Scientist: The target is a PilN domain-containing protein from a Deltaproteobacteria bacterium: MIDDLTKKKVGPVKIMESLSLATPARLWLTEFRESGGNLTLAGLAVDNQTVADFLKSLATSAYFANVDLVETTQVEQEGVPLKKFSIRSQLLYQAALPPASPQKPAAPPAPAKGGK

The starting nanobody, numbered sequentially along its chain, is: QVQLQESGGGLVQAGGSLRLSCAKSGRTGRIKEMGWFRQAPGKEREFVAAIKAIGGRTNYADSVKGRFTILRDKGMNTAYLQMNSLEPEDTAVYYCAAIISSDGGILGEMFWGQGTQVTVSS

Predicted starting complex, target first:
């Protein structure tokens, strides 16, 4: 199951760093799922503006394409209304790779950092 | 297992200052962000301030900007809220909240403290 087409992939560590940087205050992710470049994120935020800020940050990143807010619902935690959201996106593994780089198959990938 | 414990609340005269603290207990989990909310009688709980663990970026509600400062002691899993120039409108129960990752990754869960009363008299 070695994925030769992702030889020049950015790597799970860089994707996680990009998500960490894109995540605004008062928003936290509760789910991260990635399969074949298809990304599903879920989480909570204190208000809709914070969710909108997150979408904007993702859309301007070189690593995420077709960022789509699938669902937002209000939930309550400890008497505080929160916005639960779900986002779908595609990862652009090659967004920063120069065209002249050698493109040979990579070794098996290392385990992803984090992830529950 | 994770608990947040607030302290530092009390009664103060208008124009005075208080410093709240919130400590995370429990050995597991890394704090991604800590912050404060408050709830005055008859009102909804509202955001006050937050600080991110990485980079230290702060965010404040407009009503407290310039008067409140949030700080974090990275070595002790503690956040502080320095509240200066207190007004009667700042009277509320102040709740600590933290976004904590059990494995140090990108996922988090929000935890809440029990609250501490701040009363500002005229």
């Amino acid at each position: 199951m070695i994925d030769d087409l992702t030889k020049k992939k950015v790597g799970p560590v860089k994707i996680m760093e990009s998500l960490s940087l894109a995540t605004p205050a008062r928003l936290w992710l509760t789910e991260f799922r990635e399969s074949g470049g298809n990304l599903t994120l879920a989480g909570l935020a204190v208000d809709n503006q914070t969710v909108a800020d997150f979408l904007k940050s993702l859309a301007t990143s070189a690593y995420f394409a077709n960022v789509d807010l699938v669902e937002t619902t209000q939930v309550e935690q400890e008497g505080v209304p929160l916005k639960k959201f779900s986002i779908r996106s595609q990862l652009l593994y090659q967004a920063a790779l120069p065209p002249a780089s050698p493109q040979k198959p990579a070794a098996p990938p290392a385990p992803a950092k984090g992830g529950k | 297992q994770v608990q947040l414990q607030e302290s530092g609340g009390g009664l103060v005269q208008a124009g005075g200052s208080l410093r709240l603290s919130c400590a995370k207990s429990g050995r597991t989990g890394r704090i991604k962000e800590m912050g404060w909310f408050r709830q005055a009688p008859g009102k909804e709980r509202e955001f006050v301030a937050a600080i991110k663990a990485i980079g230290g970026r702060t965010n404040y509600a407009d009503s407290v900007k310039g008067r409140f400062t949030i700080l974090r002691d990275k070595g002790m899993n503690t956040a502080y809220l320095q509240m200066n120039s207190l007004e009667p409108e700042d009277t509320a129960v102040y709740y600590c909240a933290a976004i904590i990752s059990s494995d140090g990754g990108i996922l988090g869960e929000m935890f809440w403290g029990q609250g501490t009363q701040v009363t500002v008299s005229s």

Colleague: All structures and binding effects here are computed estimates that still need experimental confirmation.

Scientist: The first round gives the binder asparagine in place of Asp103, tyrosine in place of Ile106 and leucine in place of Met110, all in CDR3. Asp103 has no steady contact, Ile106 touches target Met16 and Phe32, and Met110 meets target Trp28 and Gln77. Is this predicted to be the better binder?

Colleague: No, predicted worse. No reliable pose emerges, so contacts cannot explain the loss.

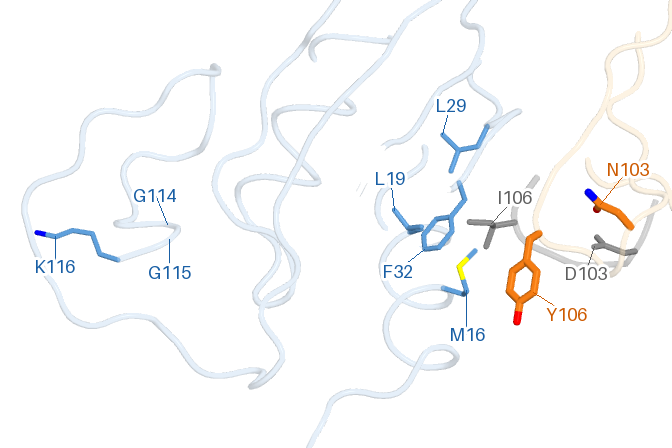
Tyrosine in place of Ile106 and asparagine in place of Asp103 (old side chains gray, new orange), with target residues including Met16 and Phe32 in blue. Throughout, dashed lines are the polar contacts of just the one model drawn; the text follows the consensus of the predictions, so the two can differ.

Scientist: Next come glutamate in place of Ser102, which lacks steady contact, and valine in place of Leu107, which lies along the target strand from Leu29 to Phe32. How does binding compare with the parent, the best design so far?

Colleague: It is predicted to be weaker. The pose is uncertain, and neither replacement can be singled out.

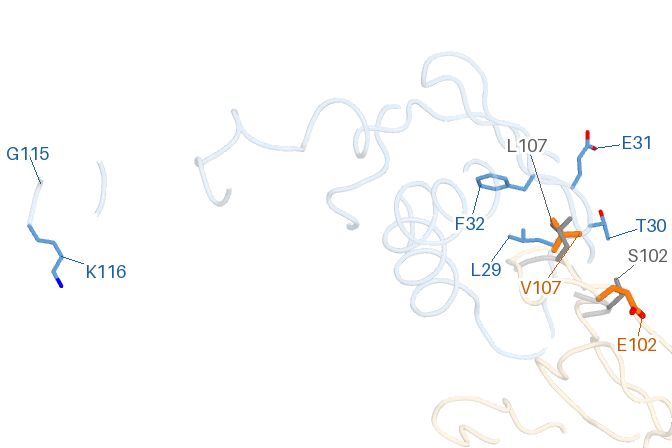
Valine in place of Leu107 and glutamate in place of Ser102, with target Leu29 through Phe32.

Scientist: Now valine in place of Leu107 joins glutamine in place of Glu33 and proline in place of Ile99. In CDR1, Glu33 touches target Ala25 and hydrogen-bonds to the Arg26 backbone; in CDR3, Ile99 rests on target Trp28. What happens to binding?

Colleague: It likely goes down, so the starting design remains the parent. Proline may distort the base of CDR3, but there is no dependable pose to support that.

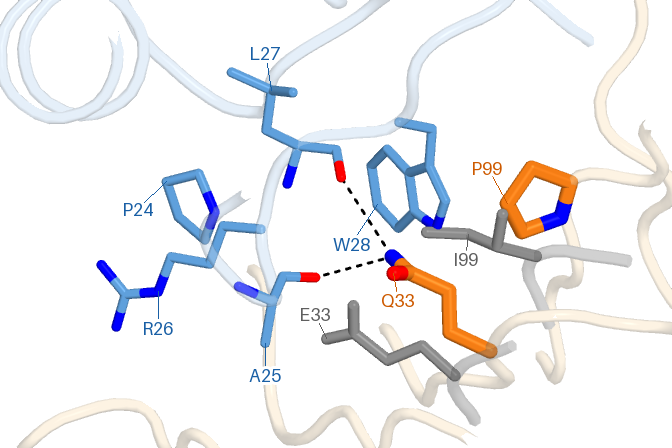
Glutamine in place of Glu33 and proline in place of Ile99, with target Pro24 through Trp28.

Scientist: Is glutamate in place of Asn59, a CDR2 residue touching target Ala25, a gain or a loss?

Colleague: A large predicted gain, making this the new parent. Glu59 keeps that contact and forms a salt bridge with target Arg26. Binder Lys52 also reaches target Ala25, while binder Leu107 loses target Phe32. The charge pairing, unavailable to neutral asparagine, probably drives the improvement.

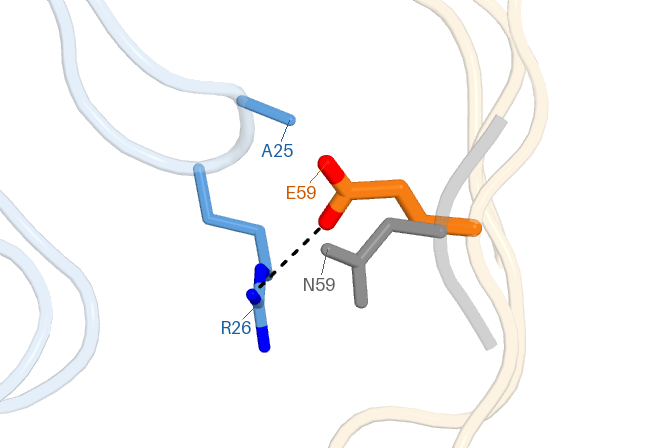
Glutamate in place of Asn59, with target Ala25 and Arg26.

Scientist: With tryptophan in place of Leu107, which now touches target Leu29, Thr30 and Glu31, does the binder hold on as well?

Colleague: No, it is expected to hold less well. Tryptophan adds target Met16 and Phe32, but the pose shifts. Despite further new contacts with target Trp28 and Val46, binder Glu33 loses its hold on target Ala25 and the Arg26 backbone. The bulky ring may push the binder out of register.

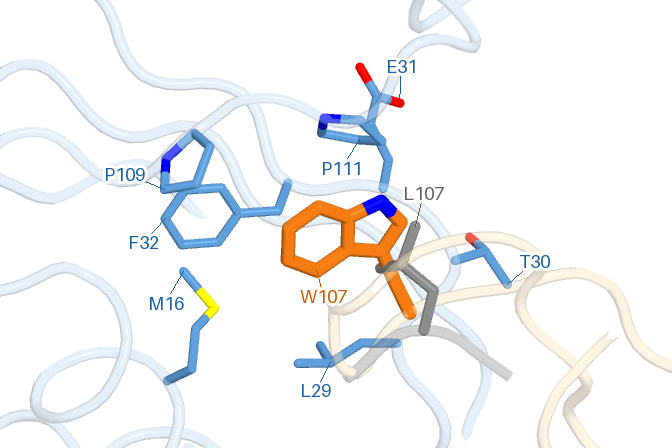
Tryptophan in place of Leu107, with target Met16 and Leu29 through Phe32.

Scientist: This round combines glutamine in place of Glu33, serine in place of Gly105 and valine in place of Leu107. In the parent, Glu33 meets target Ala25 and Arg26, Gly105 has no steady contact, and Leu107 lies along the target strand. Is this predicted to bind better?

Colleague: Yes, predicted better, and all three carry forward. Gln33 hydrogen-bonds to the backbone of target Ala25 and Leu27, Val107 keeps the strand contacts, and Ser105 finds no steady partner. Binder Phe47, Ala50 and Lys52 gain contacts with target Val46, Ala25 and Thr23, respectively.

An amide both donates and accepts hydrogen bonds, which may suit this stretch of backbone, though no replacement is isolated. Gln33 and Val107 also appeared in losing combinations, so context seems to matter.

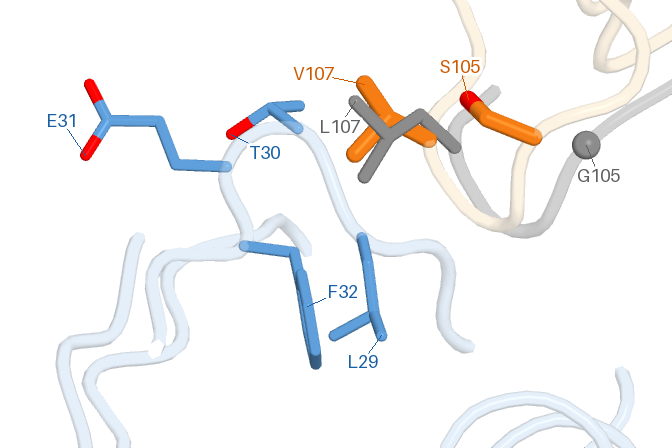
Valine in place of Leu107 and serine in place of Gly105, with target Leu29 through Phe32.

Scientist: Describe binding with glycine in place of Ile106, which nestles against target Met16, Leu19, Leu29 and Phe32.

Colleague: It is predicted to be far weaker than the parent's. Glycine only grazes target Met16, Ser20 and Leu29. Leaving the hydrophobic patch uncovered probably costs much more than a new hydrogen bond from the binder's Tyr60 backbone to target Arg26 returns.

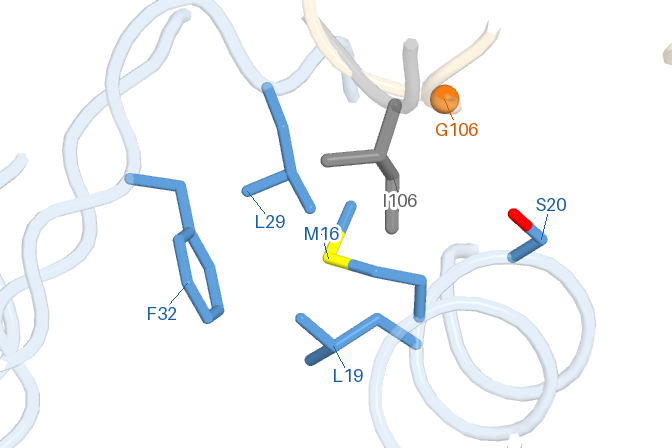
Glycine in place of Ile106, with target Met16, Leu19, Ser20, Leu29 and Phe32.

Scientist: What happens with asparagine in place of Ala50, the CDR2 residue sitting against target Ala25?

Colleague: Predicted binding drops sharply. Asn50 keeps the contact and hydrogen-bonds to the target's Ala25 backbone, but binder Gln33 loses its own bond there, and binder Glu59 loses target Pro24. The larger polar group seems to compete with its neighbors.

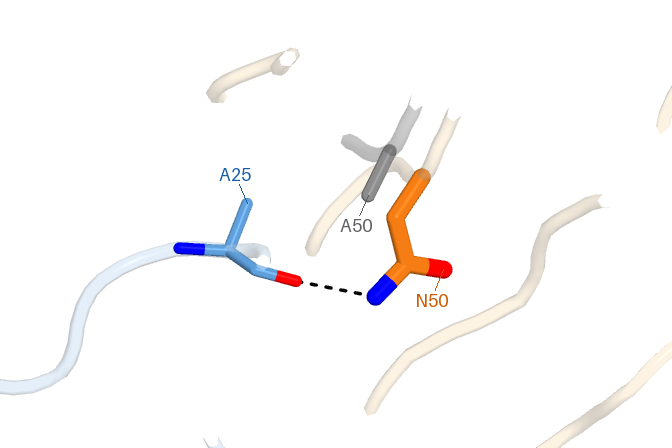
Asparagine in place of Ala50, with target Ala25.

Scientist: Take histidine in place of Lys52, phenylalanine in place of Gly108 and asparagine in place of Met110. Lys52 hydrogen-bonds to target Ser20 and Thr23, Gly108 pairs backbone to backbone with target Leu29, and Met110 leans on target Trp28. Gain or loss?

Colleague: A large predicted loss, with no trustworthy pose. Three interface positions change together, so the cause stays unresolved.

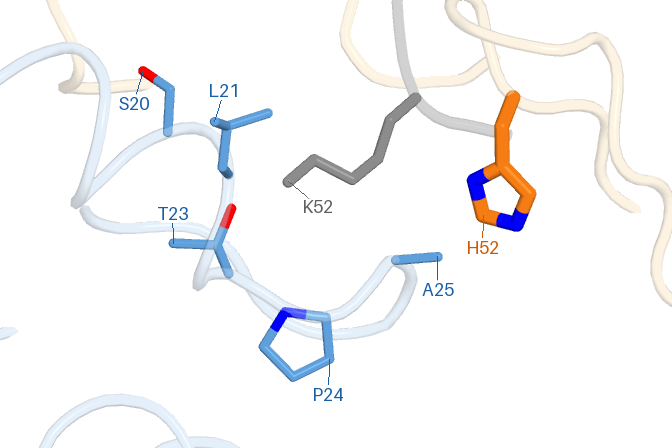
Histidine in place of Lys52, with target residues including Ser20, Thr23 and Ala25.

Scientist: Next are valine in place of Ile99 and leucine in place of Met110, where both old residues touch target Trp28. Does the binder still hold on as well?

Colleague: Yes, and it is predicted to hold even better, so this becomes the parent. Both new residues still touch Trp28. These compact, branched side chains may fit its ring more neatly, but the unchanged contacts don't explain the gain or show which replacement matters.

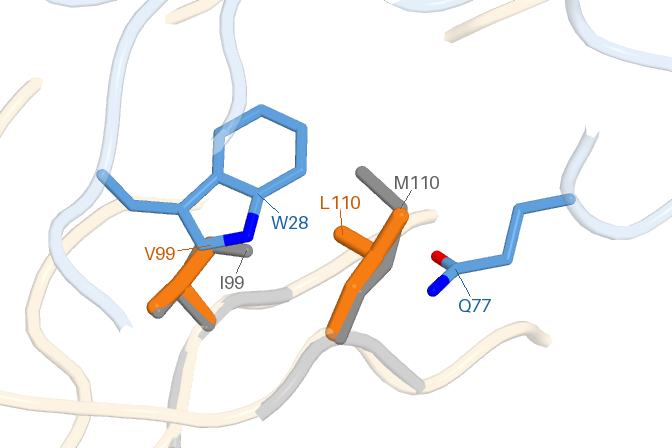
Leucine in place of Met110 and valine in place of Ile99, with target Trp28 and Gln77.

Scientist: On this parent, is asparagine in place of Ala50, still beside target Ala25, predicted to be better?

Colleague: No, predicted far worse again. Asn50 bonds to the target's Ala25 backbone, while binder Gln33 trades its bond there for simple contact. Binder Glu59 and Glu44 lose target Pro24 and Pro81, respectively. The repeat suggests that this position needs to stay small.

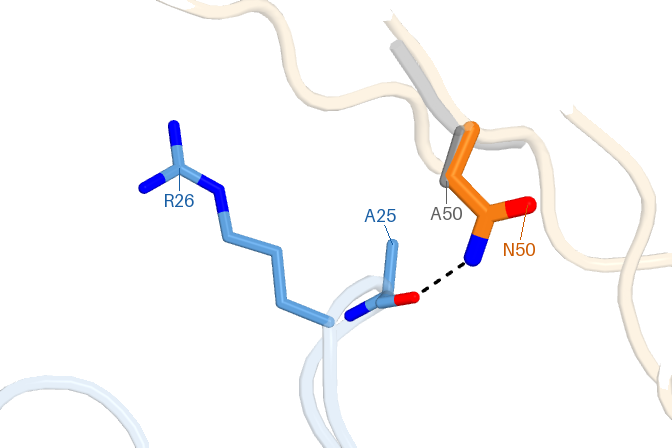
Asparagine in place of Ala50, with target Ala25 and Arg26.

Scientist: Describe binding with arginine in place of Lys32, in CDR1, and glutamate in place of Ser102. Neither old residue steadily touches the target.

Colleague: Modelled binding is about the same, and the parent stays. Arg32 hydrogen-bonds to target Ser20, while Glu102 finds no steady partner, so neither appears to add much.

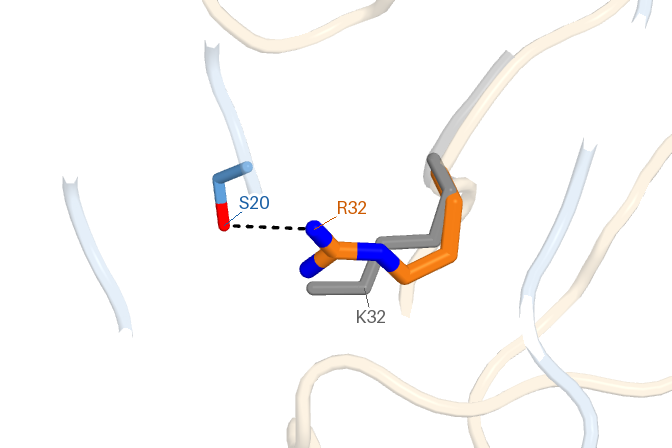
Arginine in place of Lys32, with target Ser20.

Scientist: What happens with only arginine in place of the unengaged Lys32?

Colleague: Binding likely stays put. The bond to target Ser20 appears again, but may do little more than replace bonds to water.

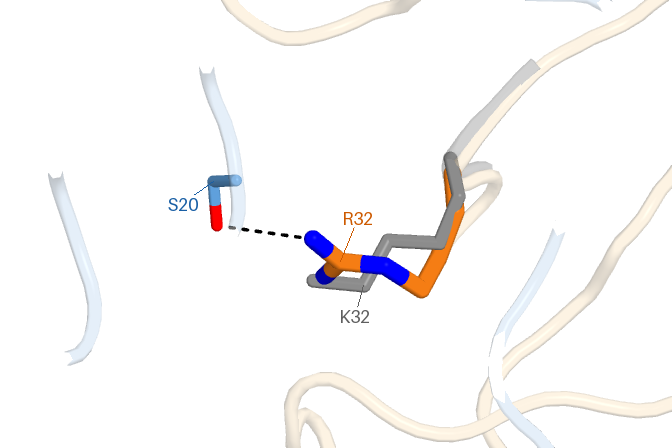
Arginine in place of Lys32 as a single replacement, with target Ser20.

Scientist: Is glutamate in place of both Ser102 and Asp103, neither in steady contact, a gain or a loss?

Colleague: Seemingly neither; the prediction is a wash. Neither glutamate engages the target, which probably explains the tolerance.

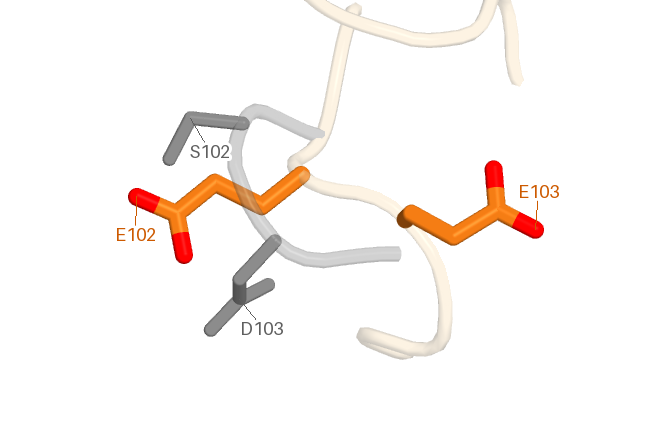
Glutamate in place of Ser102 and Asp103, with no target residue close enough to draw.

Scientist: Now combine arginine in place of Lys32, methionine in place of CDR2's Ile51 and glutamate in place of Asp103. None of the originals has a steady contact. Does it hold on as well?

Colleague: Yes, about as well by prediction, so the parent stays. Arg32 bonds to target Ser20, Met51 brushes target Ala25, and binder Lys52 gains a bond to the target's Leu21 backbone. These additions apparently bring little net benefit.

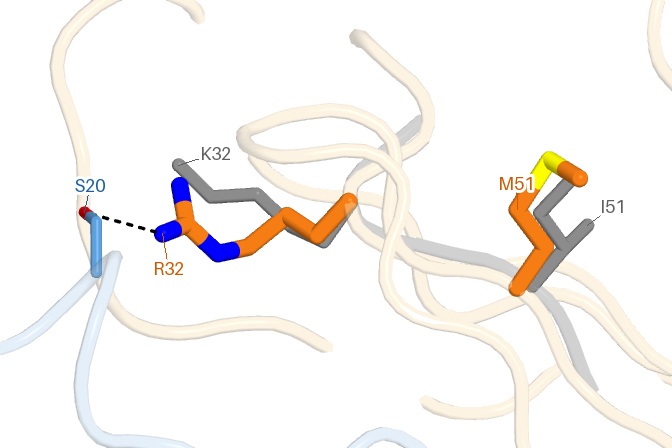
Arginine in place of Lys32 and methionine in place of Ile51, with target Ser20.

Scientist: Is arginine in place of Gly108, whose backbone pairs with target Leu29, predicted to be better?

Colleague: No, predicted far worse. The backbone bond survives and Arg108 touches target Trp28, but binder Val107 loses target Leu29. A long, charged side chain probably disturbs the close fit along the strand.

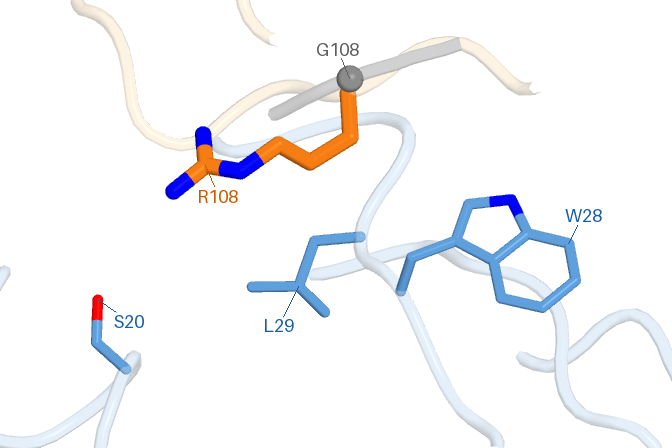
Arginine in place of Gly108, with target Ser20, Trp28 and Leu29.

Scientist: Which design comes out best overall?

Colleague: The one from round ten, predicted to bind far better than the start, with a confidently modelled interface. It carries Gln33, Glu59, Val99, Ser105, Val107 and Leu110: QVQLQESGGGLVQAGGSLRLSCAKSGRTGRIKQMGWFRQAPGKEREFVAAIKAIGGRTEYADSVKGRFTILRDKGMNTAYLQMNSLEPEDTAVYYCAAVISSDGSIVGELFWGQGTQVTVSS

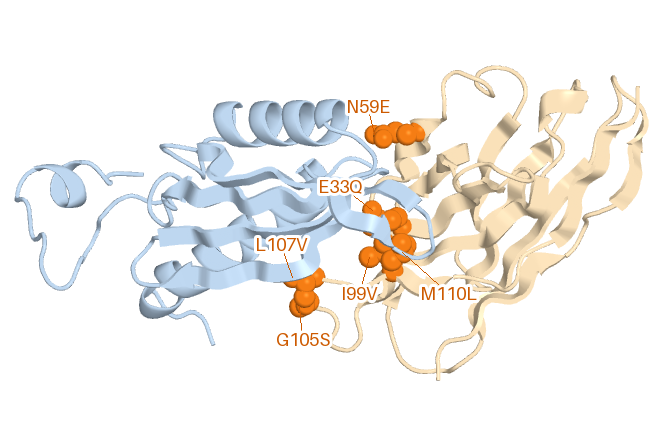
The final complex, with the target pale blue, the binder pale orange and side chains that differ from the start as orange spheres.

Scientist: What does this target want from a binder?

Colleague: Around the target's loop from Thr23 to Arg26, the predictions favor polar partners: glutamate at binder position 59 to pair with Arg26, and Gln33 and Lys52 to bond to the target backbone. Among them, binder Ala50 is best kept small.

In CDR3, they favor aliphatic side chains: Ile106 on the target's hydrophobic patch around Met16 and Phe32, Val107 along its strand, and Val99 and Leu110 against its Trp28, with Gly108 supplying a backbone bond. The binder's framework residues Phe37, Arg45, Phe47 and Trp112 extend the interface over target Val46 and Val80.

They argue against stripping the side chain from binder position 106, or adding bulk at 50, 107 or 108, where new contacts come at the expense of existing ones. The replacements tried at 32, 51, 102 and 103 offer no predicted gain.